# Antibody Fv variants against peptidoglycan recognition protein 1

An arginine stands out at this site, following a lysine and a glutamate in a charged helical stretch that is flanked by loops. The target is peptidoglycan recognition protein 1 from Euacanthomorphacea, possibly a single domain of it, and the binder is an antibody Fv. All structures and binding effects here are computed, not measured.

Target sequence: MDQKVNVVSRQQWGAADPKKKETLKSPAGKVVIHHTALPSCTGLAECKTRIASIQRGHMKERGFDDIGYNFLVGGDGTVYEGRGWGVVGAHAKGHNSDSLGIAFMGNFNNEAPSKEAIQSVKGLLQSGVSQSFIAPKFGLFGHRDLGKTECPGEKLYAAIQQLK

Starting design: VH: EVQLVQSGAEVKKPGSSVKVSCKASGGNSILGIISWVRQAPGQGLEWMGVIAPAYGETNYAQKFQGRVTITADESTSTAYMELSSLRSEDTAVYYCARIQITEDDSGYFAYWGQGTLVTVSS VL: NFMLTQPHSVSESPGKTVTISCTRSSGSILSQHVQWYQQRPGSAPTTVIYDDDKRPSGVPDRFSGSIDSSSNSASLTISGLKTEDEADYYCQSFYNGIFGSVFGGGTKLTVL

Modelled complex:
């Protein structure tokens, strides 16, 4: 493939196995941008710990089958595999069956995302289209566009225009 | 229905320690995310710290850093708060409270224990 | 972190409307959601508003919450006041995700 997106795999960050998983029936027609609303992380060790924590919280506290997002991105631009390509997420009520959820790790109500994180997600989307996991004319949304929420935070919501 | 039941009242001398328990029962018996909040006589609510075993998080308010230890035993669905080097101004009702996570990934203290009075007197 | 400042007390007559303010000292009120708790003497607090303006099941719709970004504050409004509304009211916000919390100083509501 001609894309250069490196994704830290579930095995690399120590993911628990999902309780069950459901495959998307076609390339995702939507990409939905989230923030985790938790403290940000930079660097591999900190972000691996953060993602493992998020997975446990989603599975134990929220009753999800796995971490809810398909991918996550840290402050240094490193992309982490959540549910991955082609899997139905748990991130946008009513929209999970035809979308991919990408979460920026942090709270972006008053802090802008890093340029590295934006560029990495841009590359991830290009890779997803190239691999036919994302429809070529996909819609790009913040979570607030699809639900009654402030997610992905005002600063990140403003910044996602750079991904279109 | 989740209920939080705390240990009984304590009378302590200055310089000693107290350990208050908070047991979750009912519902699915999962402890969840437990904060400790105290209230001195005639005063407001004061957040002390939190434990979230699923998240691997334990955090303390700056004021109590170094004196408070919050732990959990998931096998018994019980959280504990220990406050050391007690002073008379630590006389308060100590509450445990469980966070309910909202659809917006925020939270609120949905369930509260009955409170434990700790009296520190010489 | 930040402080949440409330008036020490408010009073109003039955049937009237009262508003309790909660002003954030630093950072934007929009950074985190605001919760409101009611506490009657001798009892643990109970939630009347969460996520700025949402009510838990069983809380009457005469309780409402709002945010005013220009004054960097939240408000709890209680309309149609009843004597049973006489209590202390606390606002609260999280920091560090949901792993840190700040309470306002509390407001004693008297219904006369």
């Amino acid at each position: 493939m001609d894309q250069k997106v490196n994704v830290v795999s579930r095995q690399q960050w120590g993911a628990a196995d999902p309780k069950k998983k459901e495959t998307l029936k076609s390339p995702a027609g939507k990409v939905v941008i989230h923030h985790t609303a938790l403290p940000s992380c930079t660097g591999l060790a900190e972000c691996k710990t953060r993602i493992a924590s998020i997975q446990r919280g989603h599975m134990k506290e929220r009753g999800f089958d796995d971490i809810g997002y398909n991918f996550l991105v840290g402050g240094d631009g490193t992309v982490y595999e959540g549910r991955g390509w082609g899997v139905v997420g748990a991130h946008a009520k009513g929209h999970n069956s035809d979308s991919l959820g990408i979460a920026f790790m942090g709270n972006f109500n008053n802090e802008a995302p890093s340029k590295e994180a934006i560029q990495s997600v841009k590359g991830l989307l290009q890779s997803g289209v190239s691999q036919s996991f994302i429809a070529p004319k996909f819609g790009l949304f913040g979570h607030r566009d699809l639900g009654k929420t402030e997610c992905p935070g005002e600063k990140l919501y403003a910044a996602i225009q750079q991904l279109k | 229905e989740v209920q939080l039941v705390q240990s009984g009242a304590e009378v302590k001398k200055p310089g000693s320690s107290v350990k208050v328990s908070c047991k979750a029962s009912g519902g699915n018996s999962i402890l969840g995310i437990i904060s400790w909040v105290r209230q001195a006589p005639g005063q407001g609510l004061e957040w002390m710290g939190v434990i979230a075993p699923a998240y691997g998080e334990t955090n303390y308010a700056q004021k109590f850093q170094g004196r408070v230890t919050i732990t959990a035993d998931e096998s018994t669905s019980t959280a504990y708060m220990e406050l050391s080097s007690l002073r008379s101004e630590d006389t308060a009702v100590y509450y445990c409270a469980r966070i309910q996570i909202t659809e917006d990934d925020s939270g609120y203290f949905a369930y509260w224990g009955q409170g434990t009075l700790v009296t520190v007197s010489s | 972190n930040f402080m949440l400042t409330q008036p020490h007390s408010v009073s109003e007559s039955p049937g009237k409307t009262v508003t309790i303010s909660c002003t954030r000292s630093s950072g934007s009120i929009l950074s985190q959601h605001v919760q409101w708790y009611q506490q009657r003497p001798g009892s643990a607090p109970t939630t009347v508003i969460y996520d700025d303006d949402k009510r838990p099941s069983g809380v009457p719709d005469r309780f409402s919450g709002s945010i005013d970004s220009s004054s960097n504050s939240a408000s709890l409004t209680i309309s149609g006041l009843k004597t049973e509304d006489e209590a202390d009211y606390y606002c609260q916000s999280f920091y560090n995700g949901i792993f840190g919390s700040v309470f306002g100083g509390g407001t004693k509501l008297t219904v006369l």

Numbering is sequential along each chain and follows no antibody scheme. Binder residues are marked heavy or light, and all other numbered residues belong to the target. Each candidate is made from the running best, initially the starting design.

Candidate 1. Heavy D105G removes a CDR-H3 aspartate that forms a salt bridge with that arginine, target Arg62. The variant is predicted to be a far weaker binder than the running best. It cannot be placed reliably on the target, so its contacts are unknown. Losing a polar side chain and making the loop more flexible may both contribute.

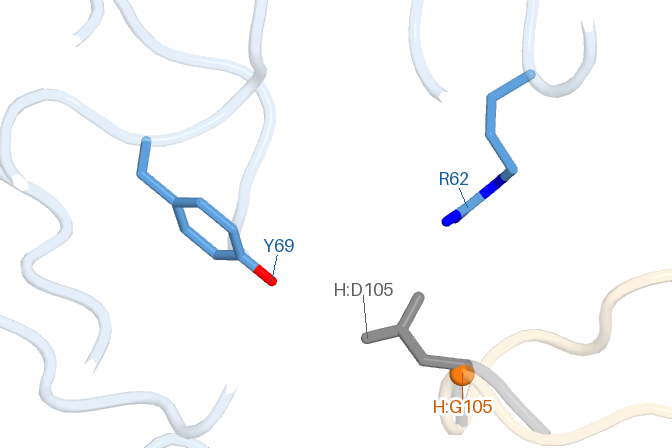
Heavy D105G laid onto the earlier design's pose near target Arg62 and Tyr69, with the old side chain gray, the new residue orange and target residues blue. In every panel, a dashed line is a polar contact in that particular model; only those that persist from model to model count as bonds in the text.

Candidate 2. Heavy I101K puts lysine in place of a CDR-H3 isoleucine that rests against target Arg62. The predicted effect on binding is neutral, and the running best stands. The lysine still lies against Arg62 despite their like charges, and heavy Asp105 loses its salt bridge. New contacts may compensate: heavy Tyr55 with His58, heavy Glu57 with Leu38, and heavy Asp104 with the Lys93 backbone.

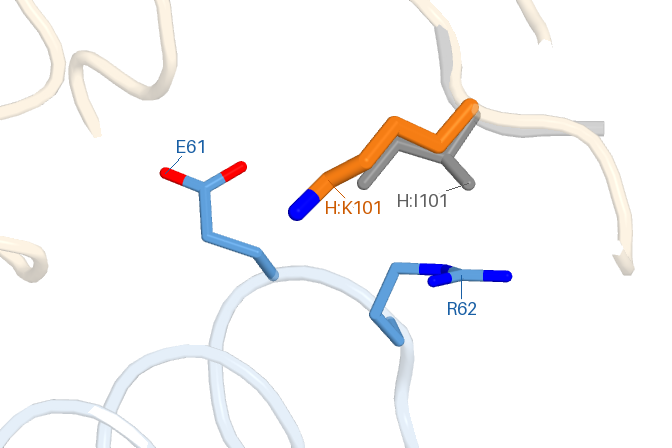
Heavy I101K beside target Glu61 and Arg62, with the old binder laid onto the new pose.

Candidate 3. Heavy G56N adds a side chain at a CDR-H2 glycine that grazes target Arg56. The computed outcome is a wash, and glycine stays. The asparagine only brushes Ser53, suggesting that this position contributes little direct contact.

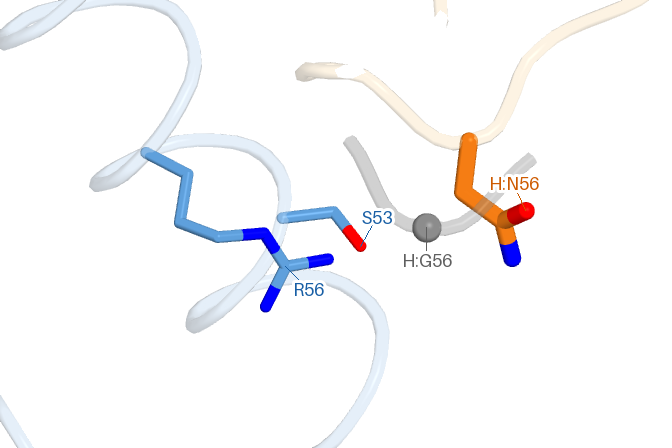
Heavy G56N with target Ser53 and Arg56.

Candidate 4. Heavy I30D replaces a CDR-H1 isoleucine that scarcely reaches target Lys60. Predicted binding comes out far stronger, and this becomes the running best. The aspartate settles against Lys60, while heavy Ile33 gains contact with Glu61, heavy Tyr55 with His58, and heavy Glu57 with Leu38. A polar residue probably suits this charged surface better than a hydrophobic one, letting the neighbouring loops sit closer.

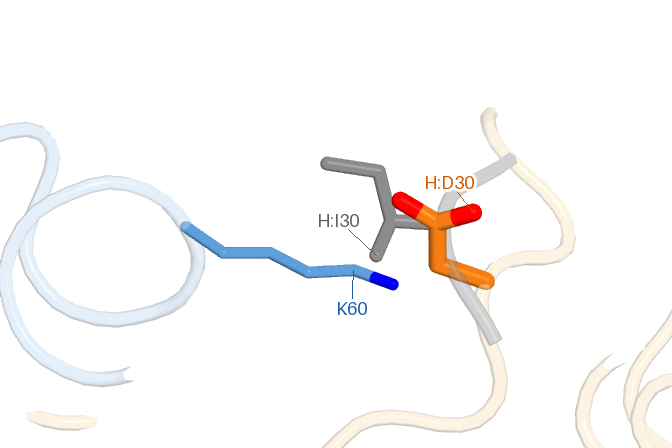
Heavy I30D with target Lys60.

Candidate 5. Heavy Y55N exchanges the CDR-H2 tyrosine lying across target Gly57, His58 and Glu61. Predicted affinity worsens sharply, so tyrosine stays. The asparagine turns to Ser53 and hydrogen-bonds to its backbone. Some contacts form elsewhere, but heavy Glu57 leaves Pro39, heavy Ile101 leaves Glu61, and heavy Asp105 loses its bridge to Arg62. A glycine leaves a shallow opening on a helix, which a broad ring likely covers much better than a small amide.

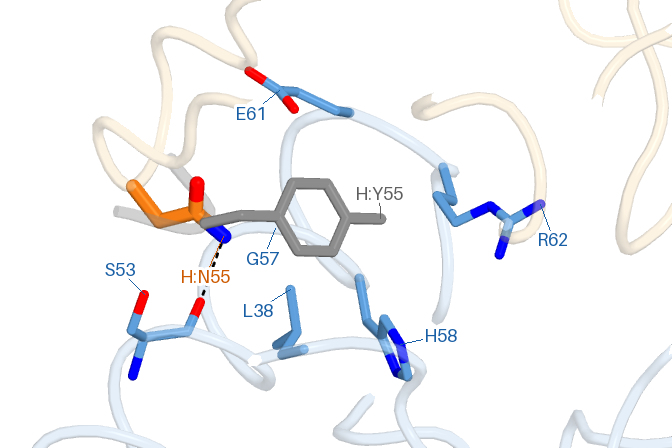
Heavy Y55N with target Leu38, Ser53, Gly57, His58, Glu61 and Arg62.

Candidate 6. Light F99L changes the CDR-L3 phenylalanine that leans on target Leu38. Modelled binding goes down, and the substitution is dropped. The leucine only skims Ala37 and Leu38. Heavy Ala54 also loses its backbone hydrogen bond to Arg56, although heavy Glu57 gains a salt bridge with Arg50. The smaller side chain seems to lack the reach for this hydrophobic contact.

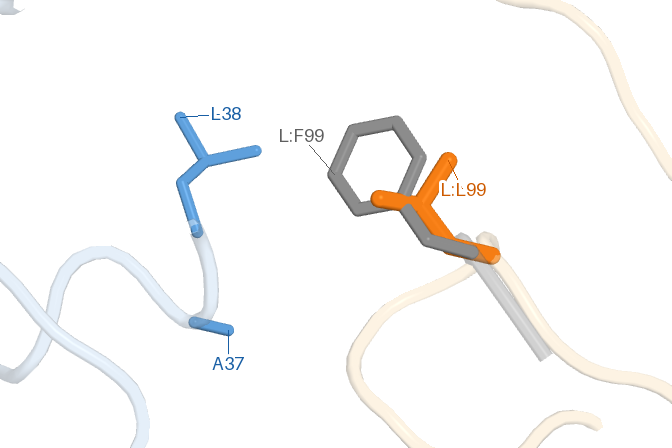
Light F99L with target Ala37 and Leu38.

Candidate 7. Light Q32N shortens a CDR-L1 glutamine in marginal contact with target Lys148 and Glu150. This variant is a stronger predicted binder and becomes the running best. The asparagine sits against Glu150 and hydrogen-bonds to it, probably because the shorter side chain positions its amide better. The gain comes even though heavy Asp105 loses its salt bridge with Arg62.

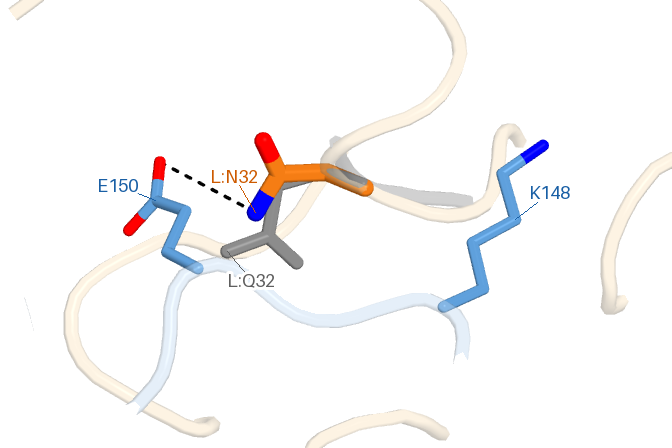
Light Q32N with target Lys148 and Glu150.

Candidate 8. Heavy P53L replaces a CDR-H2 proline that lightly touches target Arg56. The computed effect, judged against the running best, is neutral, and proline is retained. The leucine finds no consistent partner on the target, so its extra bulk apparently goes unused.

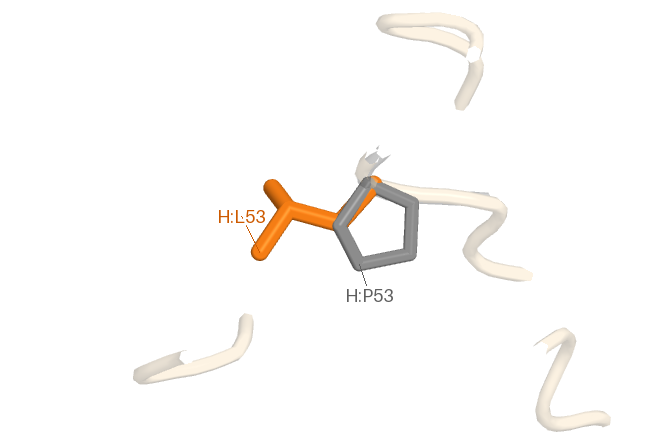
Heavy P53L, with no target residue close enough to be drawn.

Candidate 9. Heavy D105G is made in the current background, where the aspartate hydrogen-bonds to target Thr149. The predicted outcome is a loss, and aspartate stays. The glycine makes only faint contact with Arg62, and neighbouring heavy Asp104 loses its hydrogen bond to His143. Since the substitution costs with either partner, the aspartate may help hold CDR-H3 in shape as well as making its own contact.

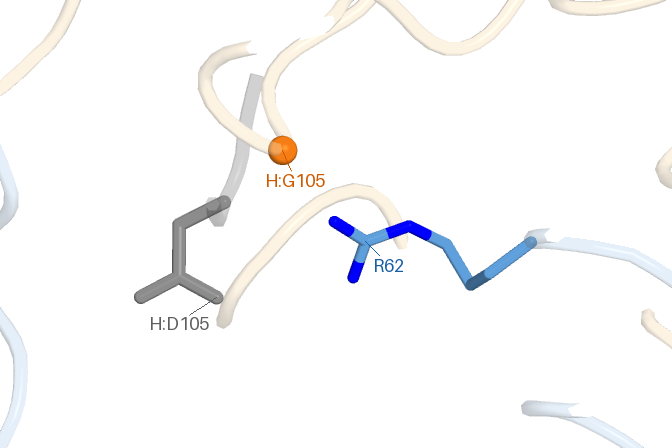
Heavy D105G near target Arg62, with the old binder laid onto the new pose.

Candidate 10. Heavy I33A trims a CDR-H1 isoleucine that presses on target Glu61. Modelled binding comes out weaker than for the running best, which stands. The alanine hardly reaches Glu61, heavy Ile101 also loses that residue, and heavy Asp105 loses its hydrogen bond to Thr149. New contacts from heavy Ala54, heavy Tyr55 and heavy Glu57 do not make up the difference. The isoleucine's bulk likely supports the fit around the glutamate's aliphatic stem.

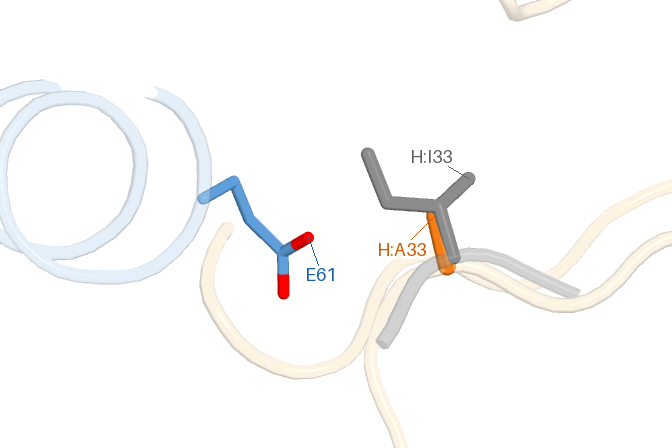
Heavy I33A with target Glu61.

Candidate 11. Light F99I puts a beta-branched residue in place of the phenylalanine on target Leu38. Expected affinity worsens, and phenylalanine stays. The isoleucine merely grazes Ala37, with no contact changes elsewhere. Together with the leucine result, this suggests that hydrophobicity is not enough without the ring's length and flat face.

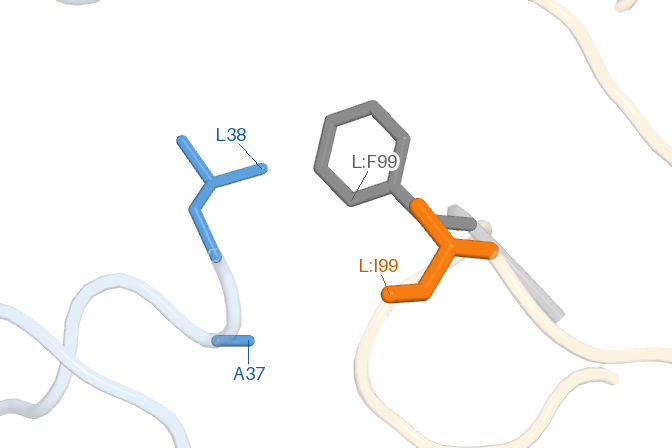
Light F99I with target Ala37 and Leu38.

Candidate 12. Light S31T adds a methyl group to a CDR-L1 serine whose backbone hydrogen-bonds to that of target Glu150. Predicted binding stays put, as does the running best. The threonine rests on Glu150, and the backbone pairing moves to Thr149, which looks like an even trade.

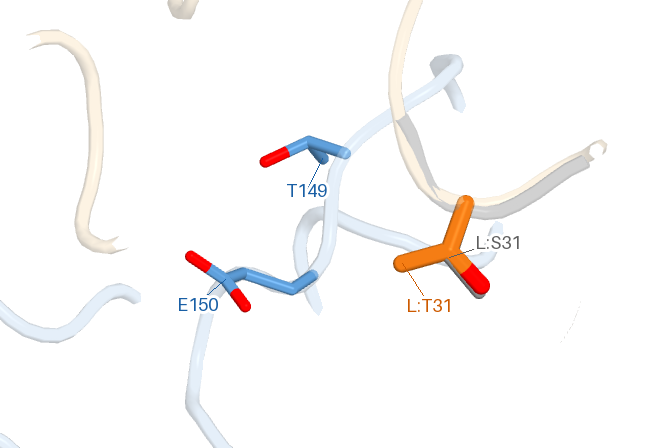
Light S31T with target Thr149 and Glu150.

Candidate 13. Light S31R gives the same position, paired with the Glu150 backbone, a long basic side chain. The variant is predicted to bind more strongly and becomes the running best. The arginine keeps that pairing, hydrogen-bonds to the Thr149 backbone and lies against target Arg144. The backbone of light Ile29 also gains a hydrogen bond to Lys148. Arginines can stack despite their like charges, and here the added contacts seem to outweigh any repulsion.

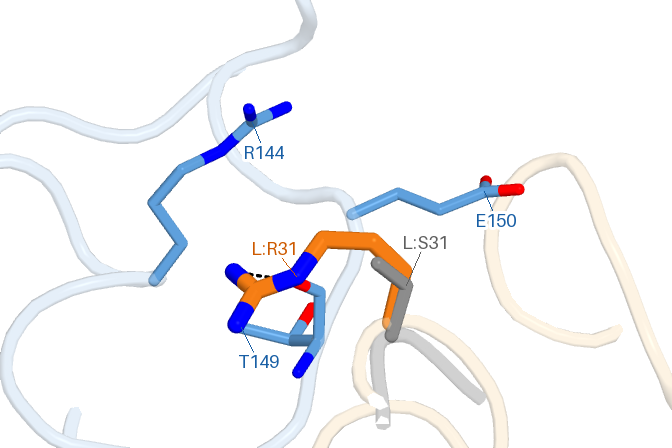
Light S31R with target Arg144, Thr149 and Glu150.

Candidate 14. Light L30R replaces a CDR-L1 leucine that just brushes target Lys148. The modelled effect is neutral, and the substitution is not kept. The arginine only skirts Lys148 and Thr149, while heavy Asp105 no longer nestles against Thr149. The position is probably too peripheral for either side chain to matter much.

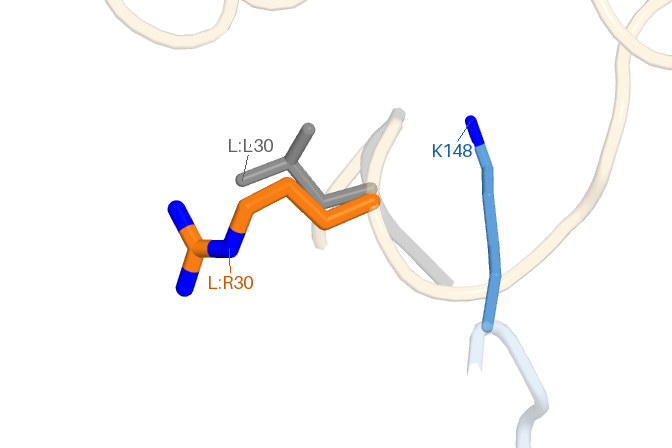
Light L30R with target Lys148.

Candidate 15. Heavy Y55F removes the hydroxyl from the ring covering target Gly57, His58 and Glu61. Against the running best, the predicted outcome is a wash, and tyrosine stays. Phenylalanine covers the same residues, which implies that the ring does the work and the hydroxyl is dispensable.

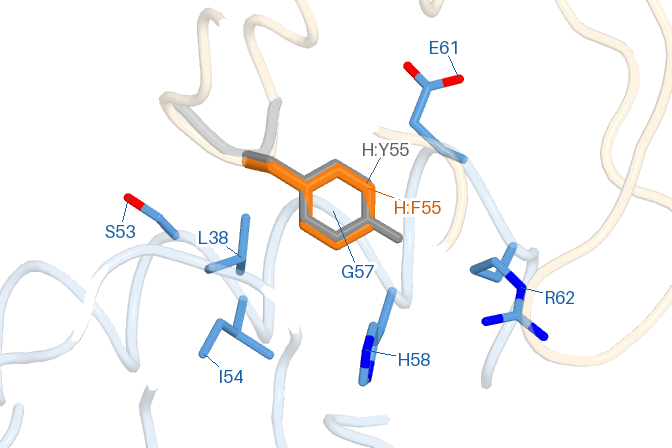
Heavy Y55F with target Leu38, Ser53, Ile54, Gly57, His58, Glu61 and Arg62.

Candidate 16. Heavy D30R reverses the charge of the aspartate resting on target Lys60. Computed binding comes out about equal to the running best, which keeps aspartate. The arginine hydrogen-bonds to the Lys60 backbone and forms a salt bridge with Glu61. Heavy Ala54 gains contact with Glu61, while framework residue heavy Glu74 loses its bridge to Lys60. With opposite charges side by side, the target can apparently accommodate either sign here.

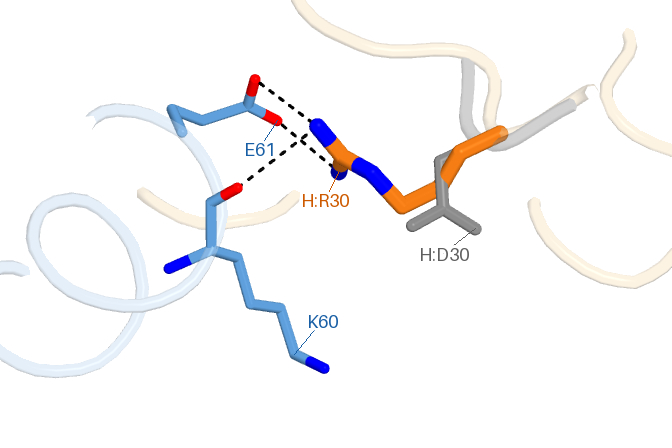
Heavy D30R with target Lys60 and Glu61.

Candidate 17. Heavy I101E puts an acid in place of the isoleucine that now touches target Glu61 and Arg62. Predicted affinity is maintained, and isoleucine stays. The glutamate lies against Arg62 without forming a salt bridge. Heavy Thr102 gains a backbone hydrogen bond to Arg62, heavy Ala54 leaves Lys60, and heavy Asp104 trades its Arg62 bridge and Lys93 bond for contacts with Gly147 and Lys148. These changes appear to cancel.

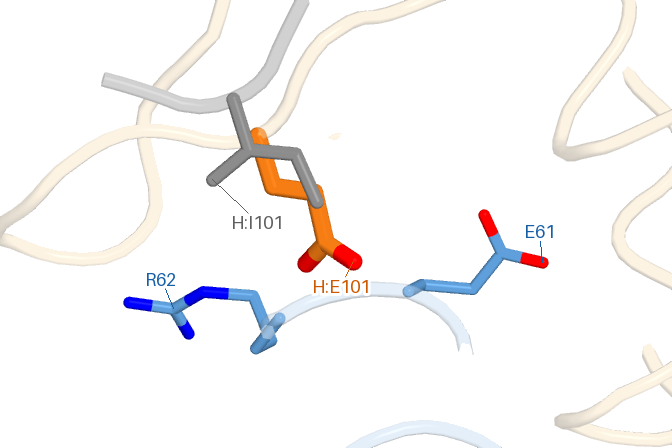
Heavy I101E with target Glu61 and Arg62.

The best design overall is candidate 13, carrying heavy I30D + light S31R + light Q32N. It is predicted to bind far better than the start, and its interface is modelled with confidence.

Final design: VH: EVQLVQSGAEVKKPGSSVKVSCKASGGNSDLGIISWVRQAPGQGLEWMGVIAPAYGETNYAQKFQGRVTITADESTSTAYMELSSLRSEDTAVYYCARIQITEDDSGYFAYWGQGTLVTVSS VL: NFMLTQPHSVSESPGKTVTISCTRSSGSILRNHVQWYQQRPGSAPTTVIYDDDKRPSGVPDRFSGSIDSSSNSASLTISGLKTEDEADYYCQSFYNGIFGSVFGGGTKLTVL

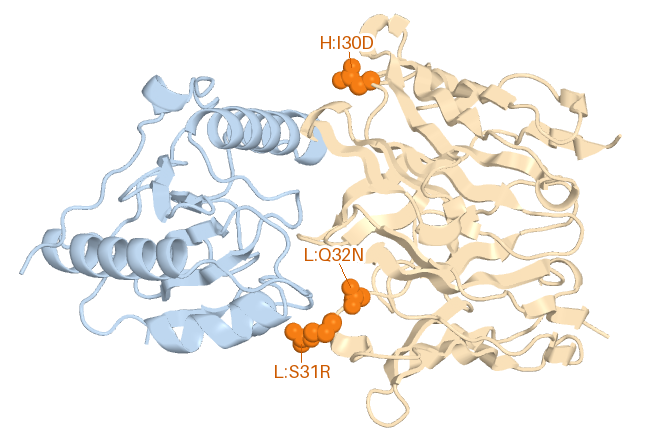
The whole final complex, with the target pale blue, the binder pale orange and the side chains that differ from the start as orange spheres.

Along the target's helical stretch, the predictions favor an aromatic ring at heavy 55, either tyrosine or phenylalanine, over Gly57, His58 and Glu61. They also favor the bulk of isoleucine at heavy 33 against Glu61, and a charged residue of either sign at heavy 30 beside Lys60. An acidic CDR-H3 links this stretch to the rest of the site, with heavy Glu103 meeting Lys93, heavy Asp104 meeting Arg62 and His143, and heavy Asp105 meeting Thr149. Of these acids, only the last is tested by substitution.

On the light chain, the predictions favor phenylalanine at light 99 to reach Leu38, a short amide at light 32 to bond with Glu150, and arginine at light 31 to span Arg144 and the Thr149 backbone. Heavy 53, heavy 56, heavy 101 and light 30 tolerate the substitutions tried but gain nothing from them, and charge pairing alone is a poor guide at this site. The changes to avoid, on these predictions, are glycine at heavy 105, alanine at heavy 33, a return to isoleucine at heavy 30, and loss of the ring at heavy 55 or light 99.